User: What surface of the target does this nanobody cover? The target is an MD-2-related lipid-recognition domain-containing protein from spider mites (Tetranychidae).

Target sequence: MYNQLYLLLSTLLISTCSALEYRDCGNGQVKGIKVDVCDSDQETCVLTKGKPFQVELDFIPEHDADSVTFHVSSLVFGFPVELPVENNDACGQNLIECPVKAGKRTKFTYEGKVDEAIPMSSVTVVFNLKSGDTELACVESDLELQDPTPEDKKEDEQLTHQEL

Starting nanobody: QVQLQESGGGLVQPGGSLRLSCAASGRSSTITWASWFRQAPGKEREFVAVANFDSGNTFYADSVQGRFTVSRDDAKNTVYLQMNSLKPEDTAVYYCAIRVKDPDGNTDDYWGQGTQVTVSA

Co-folded model of the target and the binder:
Amino acid sequence: MYNQLYLLLSTLLISTCSALEYRDCGNGQVKGIKVDVCDSDQETCVLTKGKPFQVELDFIPEHDADSVTFHVSSLVFGFPVELPVENNDACGQNLIECPVKAGKRTKFTYEGKVDEAIPMSSVTVVFNLKSGDTELACVESDLELQDPTPEDKKEDEQLTHQEL
Amino acid sequence: QVQLQESGGGLVQPGGSLRLSCAASGRSSTITWASWFRQAPGKEREFVAVANFDSGNTFYADSVQGRFTVSRDDAKNTVYLQMNSLKPEDTAVYYCAIRVKDPDGNTDDYWGQGTQVTVSA
């Protein structure tokens, strides 16, 4: 009994995801965002430039949609600049259950990465889900950014050599 | 305390080139980031280009990719936008924005006043 409780607590600590504070720029479709590297105990989500992170967006769409694209923008000197995404097809990549049904609570997942070219220690990100010209969800969030440490780079190199 | 003076605009034929300048004055600081925006009549101001001079990374709007280039001349404390293969759709007021860093590592952002570019046959 005692050892089983420690295992449950240890597993919960490893699997905990933080909710991200956000502003709705759509029509209230978004119900929550989680980011794997952000701790729920902290007031501010801090991302490391150049390191991947996982995003989970929970929303209730107002429209049926057979196709979904996602769009990421960063504010540059206060103006939104859409960032390039190699493949923004959420349905084709199985990032979301398709087709999307109006009124059905739906989850979108994505592996993101902050471009090392961003100079600020903070950034405002705008995230959109669309089907053609129809907006399915829009969120805006302020994030803190940090540069990768030498320790971060050593861990990546060690993992790569282990694969060989 | 930093002021920006933009120049190099004017009237040019389609297929022509212009170089816009954004000169910073007022204090000794390093330009670390520069961006260019433009606003056509009756439209919202839109992003054109951005450069991080510390990393060398640049990013351009799709409509100007391969035709426009951002650069810096530290000796003159000036940022440039080289515009090649100009089209009538490039007609707008162009604005520079820069981020400067002082020796203590503090940063500030500044905007230019705008310069007109007209591309017309």

Advisor: It covers a largely hydrophobic patch: the target's V76, F79 and V81 on strands, and F77, A117 and P119 in loops. Numbering is sequential along each chain, without an antibody scheme. All structures and binding outcomes here come from computation, not experiment.

User: Assume N52F+N57R+F59V+D109M is introduced into the binder. In CDR2, N52 grazes the target's P119, N57 rests on A117, and F59 brushes V81 and P84. In CDR3, D109 lies against F77. Is binding predicted to drop?

Advisor: Yes, it is predicted to drop sharply. No reliable pose emerges. Bulkier residues at 52 and 57 may crowd the target's loop, but no single substitution can be blamed.

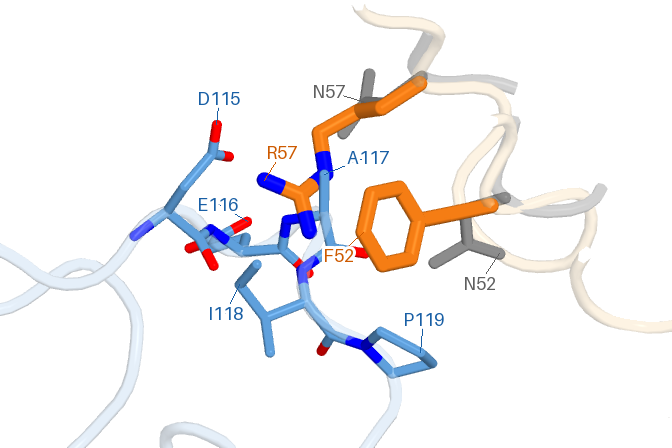
N57R and N52F near the target's D115 to P119, overlaid on the parent's pose, with old side chains gray, new ones orange and target residues blue. In every panel, a dashed line is a polar contact in that particular model; the description keeps to bonds found in a majority of the models.

User: Next is F59L+A97T. F59 skims the target's V81 and P84, and A97 in CDR3 sits against F77. Claim: this design and the parent sequence, meaning the best so far, bind about equally. True or false?

Advisor: False; the design is predicted to bind worse. L59 meets P119, and T97 still contacts F77. A branched, polar threonine may suit that ring less than alanine does, though the pair cannot separate the effects.

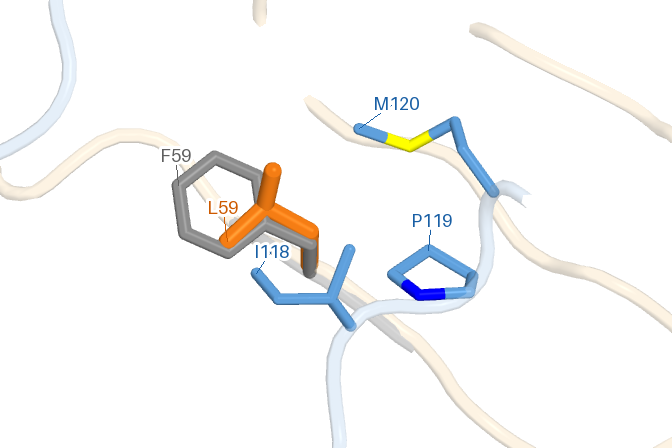
F59L beside the target's I118, P119 and M120, with the parent overlaid on the new pose.

User: The binder's S55 has no lasting target contact, while R99 leans on F77. Would S55N+R99T hurt its grip?

Advisor: No, predicted binding holds steady. N55 lightly touches the target's D147, and T99 only grazes F77, so arginine's long reach seems dispensable in this combination. The parent sequence stays.

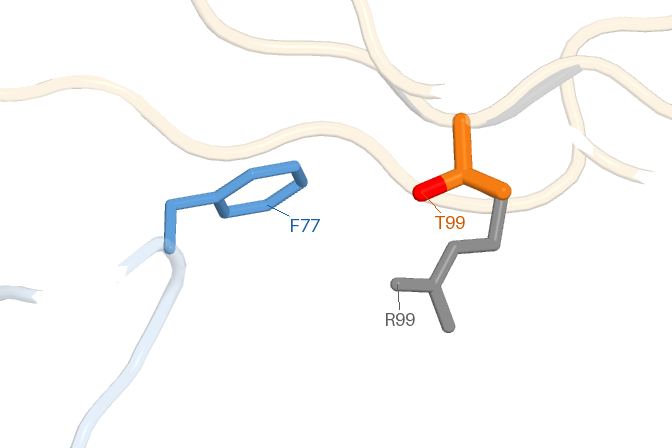
R99T near the target's F77, with the parent overlaid on the new pose.

User: Imagine a design that differs only by W33M. This CDR1 tryptophan rests on the target's P119. How would its affinity compare?

Advisor: Predicted affinity is higher. M33 contacts both F77 and M120, and the binder's N57 gains a hydrogen bond to the A117 backbone. A flexible, nonpolar methionine probably fits between the two target loops better than a broad, rigid ring. This becomes the parent sequence.

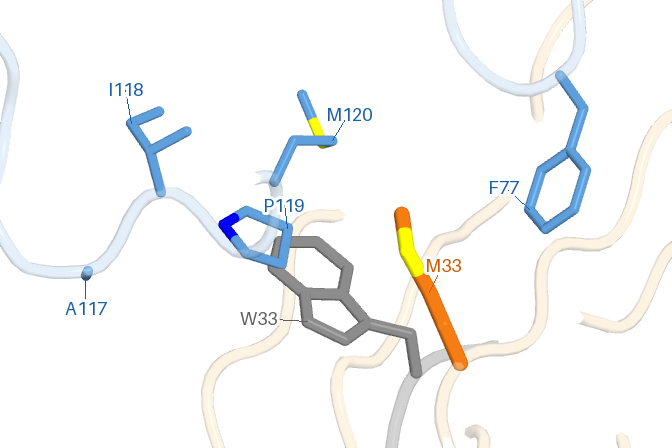
W33M with the target's F77 and A117 to M120.

User: Assume S35F+N52Q+I98P+R99K comes next. The binder's S35 and R99 contact F77, I98 brushes it, and N52 now rests on P119 and hydrogen-bonds to its backbone. Is binding predicted to fall?

Advisor: Yes, a steep fall is predicted, with no dependable pose. Phenylalanine may overfill the space at 35, or proline may distort the CDR3 backbone, but these remain guesses.

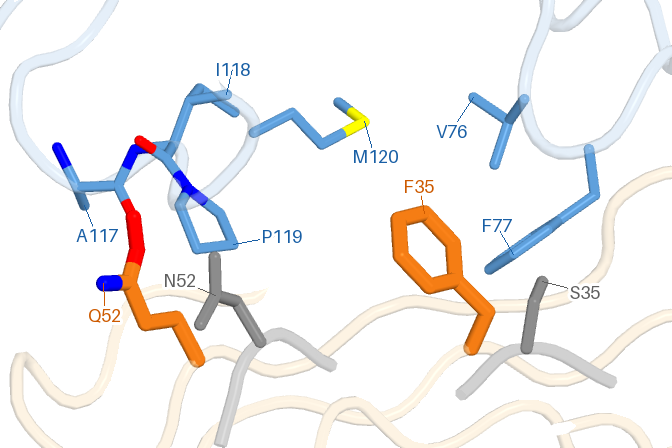
S35F and N52Q with the target's V76, F77 and A117 to M120.

User: S35R+N52G replaces that same serine against the target's F77 and the asparagine bonded to P119. True or false: it binds about as well as the parent sequence?

Advisor: False; predicted binding is far worse, and the complex cannot be modelled with confidence. Arginine would put a long, charged chain against a hydrophobic surface, a plausible cause, although N52G is not tested separately.

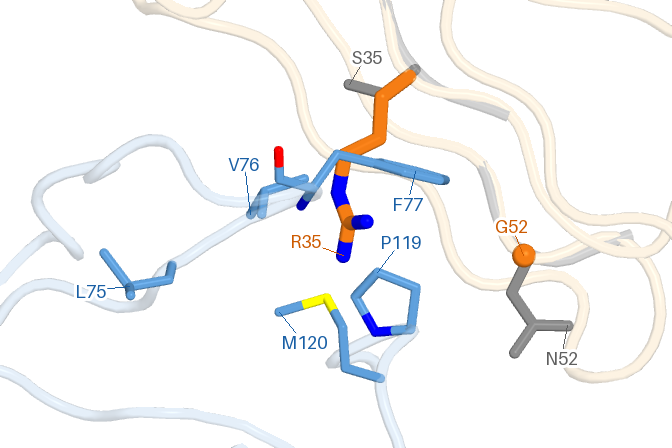
S35R and N52G near the target's L75 to F77, P119 and M120, overlaid on the parent's pose.

User: Would S35T alone, adding just a methyl group to the serine beside F77, hurt the binder's grip?

Advisor: Yes, it is predicted to weaken binding. T35 touches both V76 and F77, but the binder's F37 loses contact with F77, and N57 loses its hydrogen bond to A117. The site seems tight enough that even a methyl group disturbs neighboring contacts.

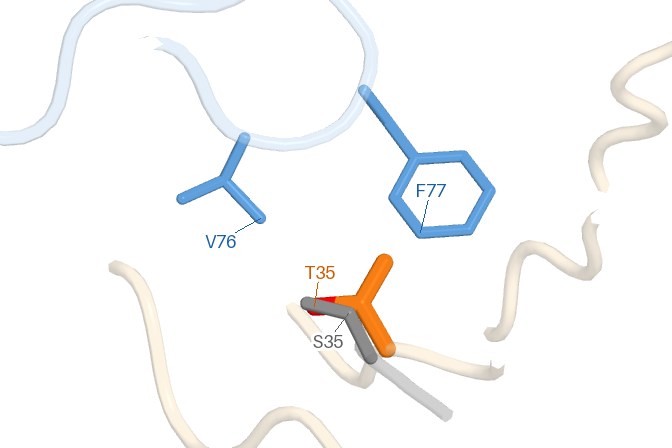
S35T beside the target's V76 and F77.

User: Imagine only I98L, at a CDR3 residue that just skims the target's F77. How would affinity compare?

Advisor: Predicted affinity is roughly unchanged. Leucine makes the same glancing contact, so branching probably matters little here. The substitution is not kept.

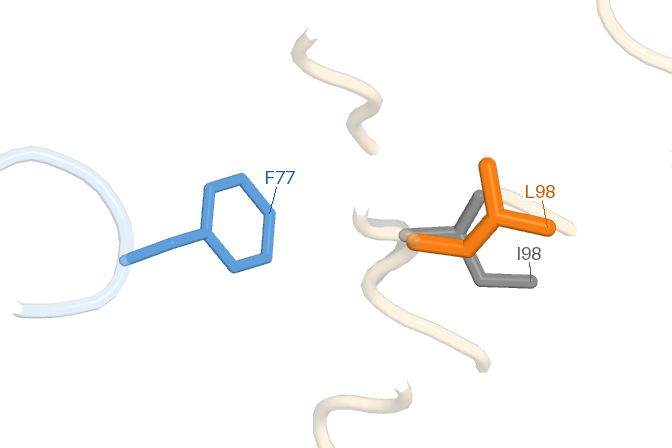
I98L near the target's F77.

User: Assume N52G+T58A is introduced into CDR2. N52 lies on the target's P119 and bonds to its backbone, while T58 has no steady contact. Is binding predicted to drop?

Advisor: No, it is predicted to rise. G52 only grazes P119, A58 makes no steady contact, and the binder's F37 loses F77, so the contacts do not explain the gain. Smaller residues may let CDR2 settle more comfortably. Both enter the parent sequence, and glycine's acceptance suggests arginine was the trouble in S35R+N52G.

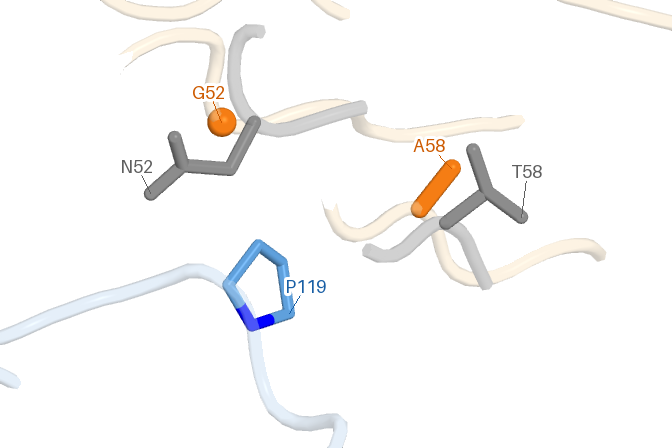
N52G and T58A with the target's P119.

User: Now take M33I+G52N, where M33 contacts the target's F77 and M120, and G52 brushes P119. Claim: binding is about equal to the parent's. True or false?

Advisor: False; the prediction is weaker binding. I33 keeps both partners, N52 sits against P119, and the binder's F37 regains F77. Those added contacts do not account for the loss. The stiffer isoleucine, the restored asparagine or both could be responsible.

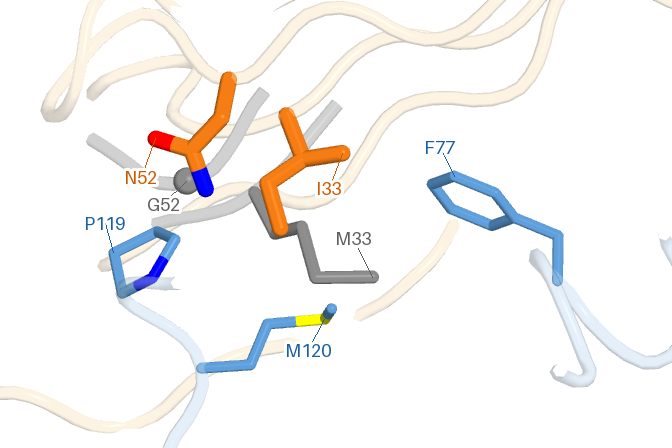
M33I and G52N with the target's F77, P119 and M120.

User: The binder's S35 contacts F77, G52 grazes P119, N57 lies on A117 and P119 while bonding to the A117 backbone, and I98 skims F77. Would S35G+G52P+N57A+I98L loosen its hold?

Advisor: Yes, binding is expected to weaken. The pose shifts: G35 and L98 only brush F77, P52 rests on P119, and A57 just grazes P119. The binder's F37 regains F77, but F59 leaves L83. Alanine cannot make asparagine's side-chain hydrogen bond, which may be part of the cost.

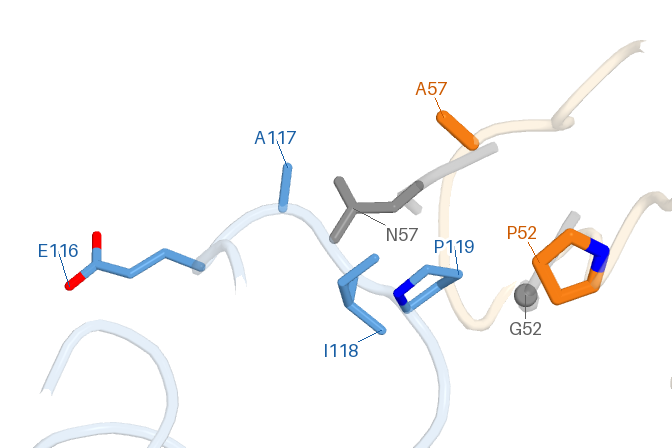
N57A and G52P beside the target's E116 to P119.

User: Imagine F59L by itself, with F59 now lying against the target's L83 and P84. How would affinity compare?

Advisor: It is predicted to be comparable, so the parent sequence stays. L59 contacts P119 instead, apparently trading one hydrophobic contact for another. That points toward A97T as the liability in F59L+A97T, although the parent has since changed.

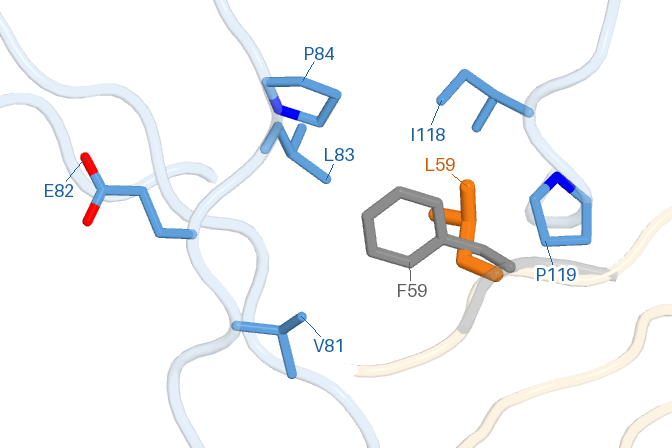
F59L with the target's V81 to P84, I118 and P119.

User: Assume M33K+N57T+R99F+D109N is introduced. M33 touches the target's F77 and M120, N57 bonds to A117 and contacts P119, and R99 and D109 both meet F77. Is binding predicted to drop?

Advisor: Yes, the predicted drop is large, and no trustworthy pose remains. Lysine would bring a charge between hydrophobic residues, and threonine may miss the backbone bond, but neither effect is isolated.

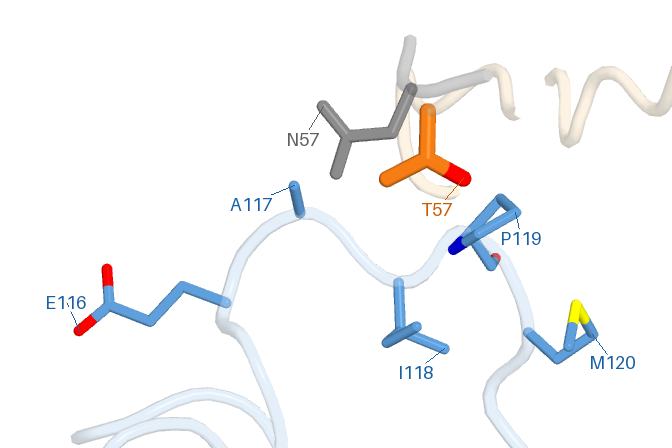
N57T near the target's E116 to M120, overlaid on the parent's pose.

User: In the binder, S29 and V100 have no steady target contact, S55 now hydrogen-bonds to the P119 backbone, and D109 meets F77. Claim: S29G+S55N+V100L+D109E binds about as well as the parent sequence. True or false?

Advisor: False; it is predicted to bind better. N55 keeps the backbone bond, E109 stays on F77, G29 and L100 make no steady contact, and the binder's F59 loses P84. The contacts offer no clear explanation, though glutamate's extra methylene may cover the ring better. All four are carried forward, with none individually credited.

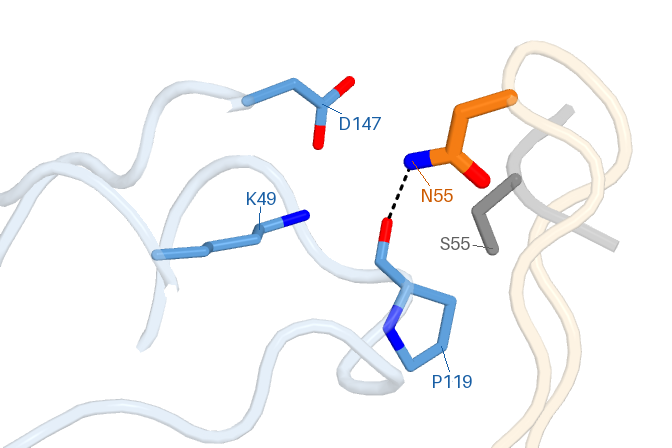
S55N with the target's K49, P119 and D147.

User: Would S35K+A51P hurt the binder's grip? S35 sits against the target's F77, and A51 in CDR2 lightly touches P119.

Advisor: Yes, predicted binding is much weaker, with no credible pose. Lysine is probably too long and charged for position 35, and proline could also disrupt the start of CDR2.

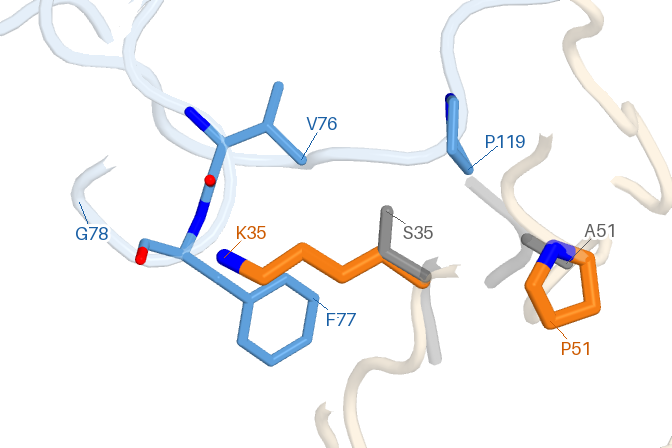
S35K and A51P near the target's V76 to G78 and P119, overlaid on the parent's pose.

User: Which design is best overall?

Advisor: The one carrying S29G+W33M+N52G+S55N+T58A+V100L+D109E. It is predicted to bind far better than the starting nanobody, with moderate confidence in the modelled interface.

Its sequence: QVQLQESGGGLVQPGGSLRLSCAASGRSGTITMASWFRQAPGKEREFVAVAGFDNGNAFYADSVQGRFTVSRDDAKNTVYLQMNSLKPEDTAVYYCAIRLKDPDGNTDEYWGQGTQVTVSA

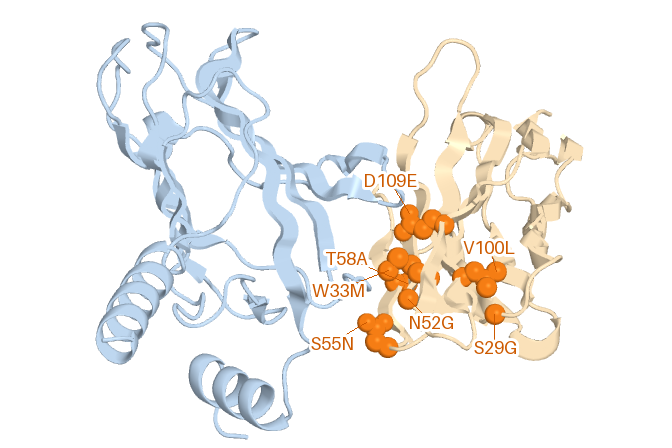
The whole final complex, with the target pale blue, the binder pale orange and side chains that differ from the start as orange spheres.

User: What does this target want from a binder?

Advisor: The predictions favor a close fit around the target's F77, supplied by the binder's M33, S35, A97, R99, E109 and W111. Flexible, nonpolar methionine suits 33, where it also reaches M120. Serine suits 35, and alanine appears preferable at 97. The framework's F37, R45 and F47 cover V76, F79 and V81, and V50 bridges V76 to P119 and M120, though these four binder positions are untested.

Along the target's E116 to M120 loop, the predictions favor backbone hydrogen bonds. In the final model, the binder's N55 bonds to P119, N57 to E116, and the A58 backbone to A117. Glycine at 52 is favored together with alanine at 58. Position 59 accepts phenylalanine or leucine, with F59 ending up against A117 and I118.

They disfavor enlarging position 35, even to threonine. Every design that replaces N57, introduces proline or puts a positive charge at 33 or 35 also has weaker predicted binding, though always alongside other substitutions.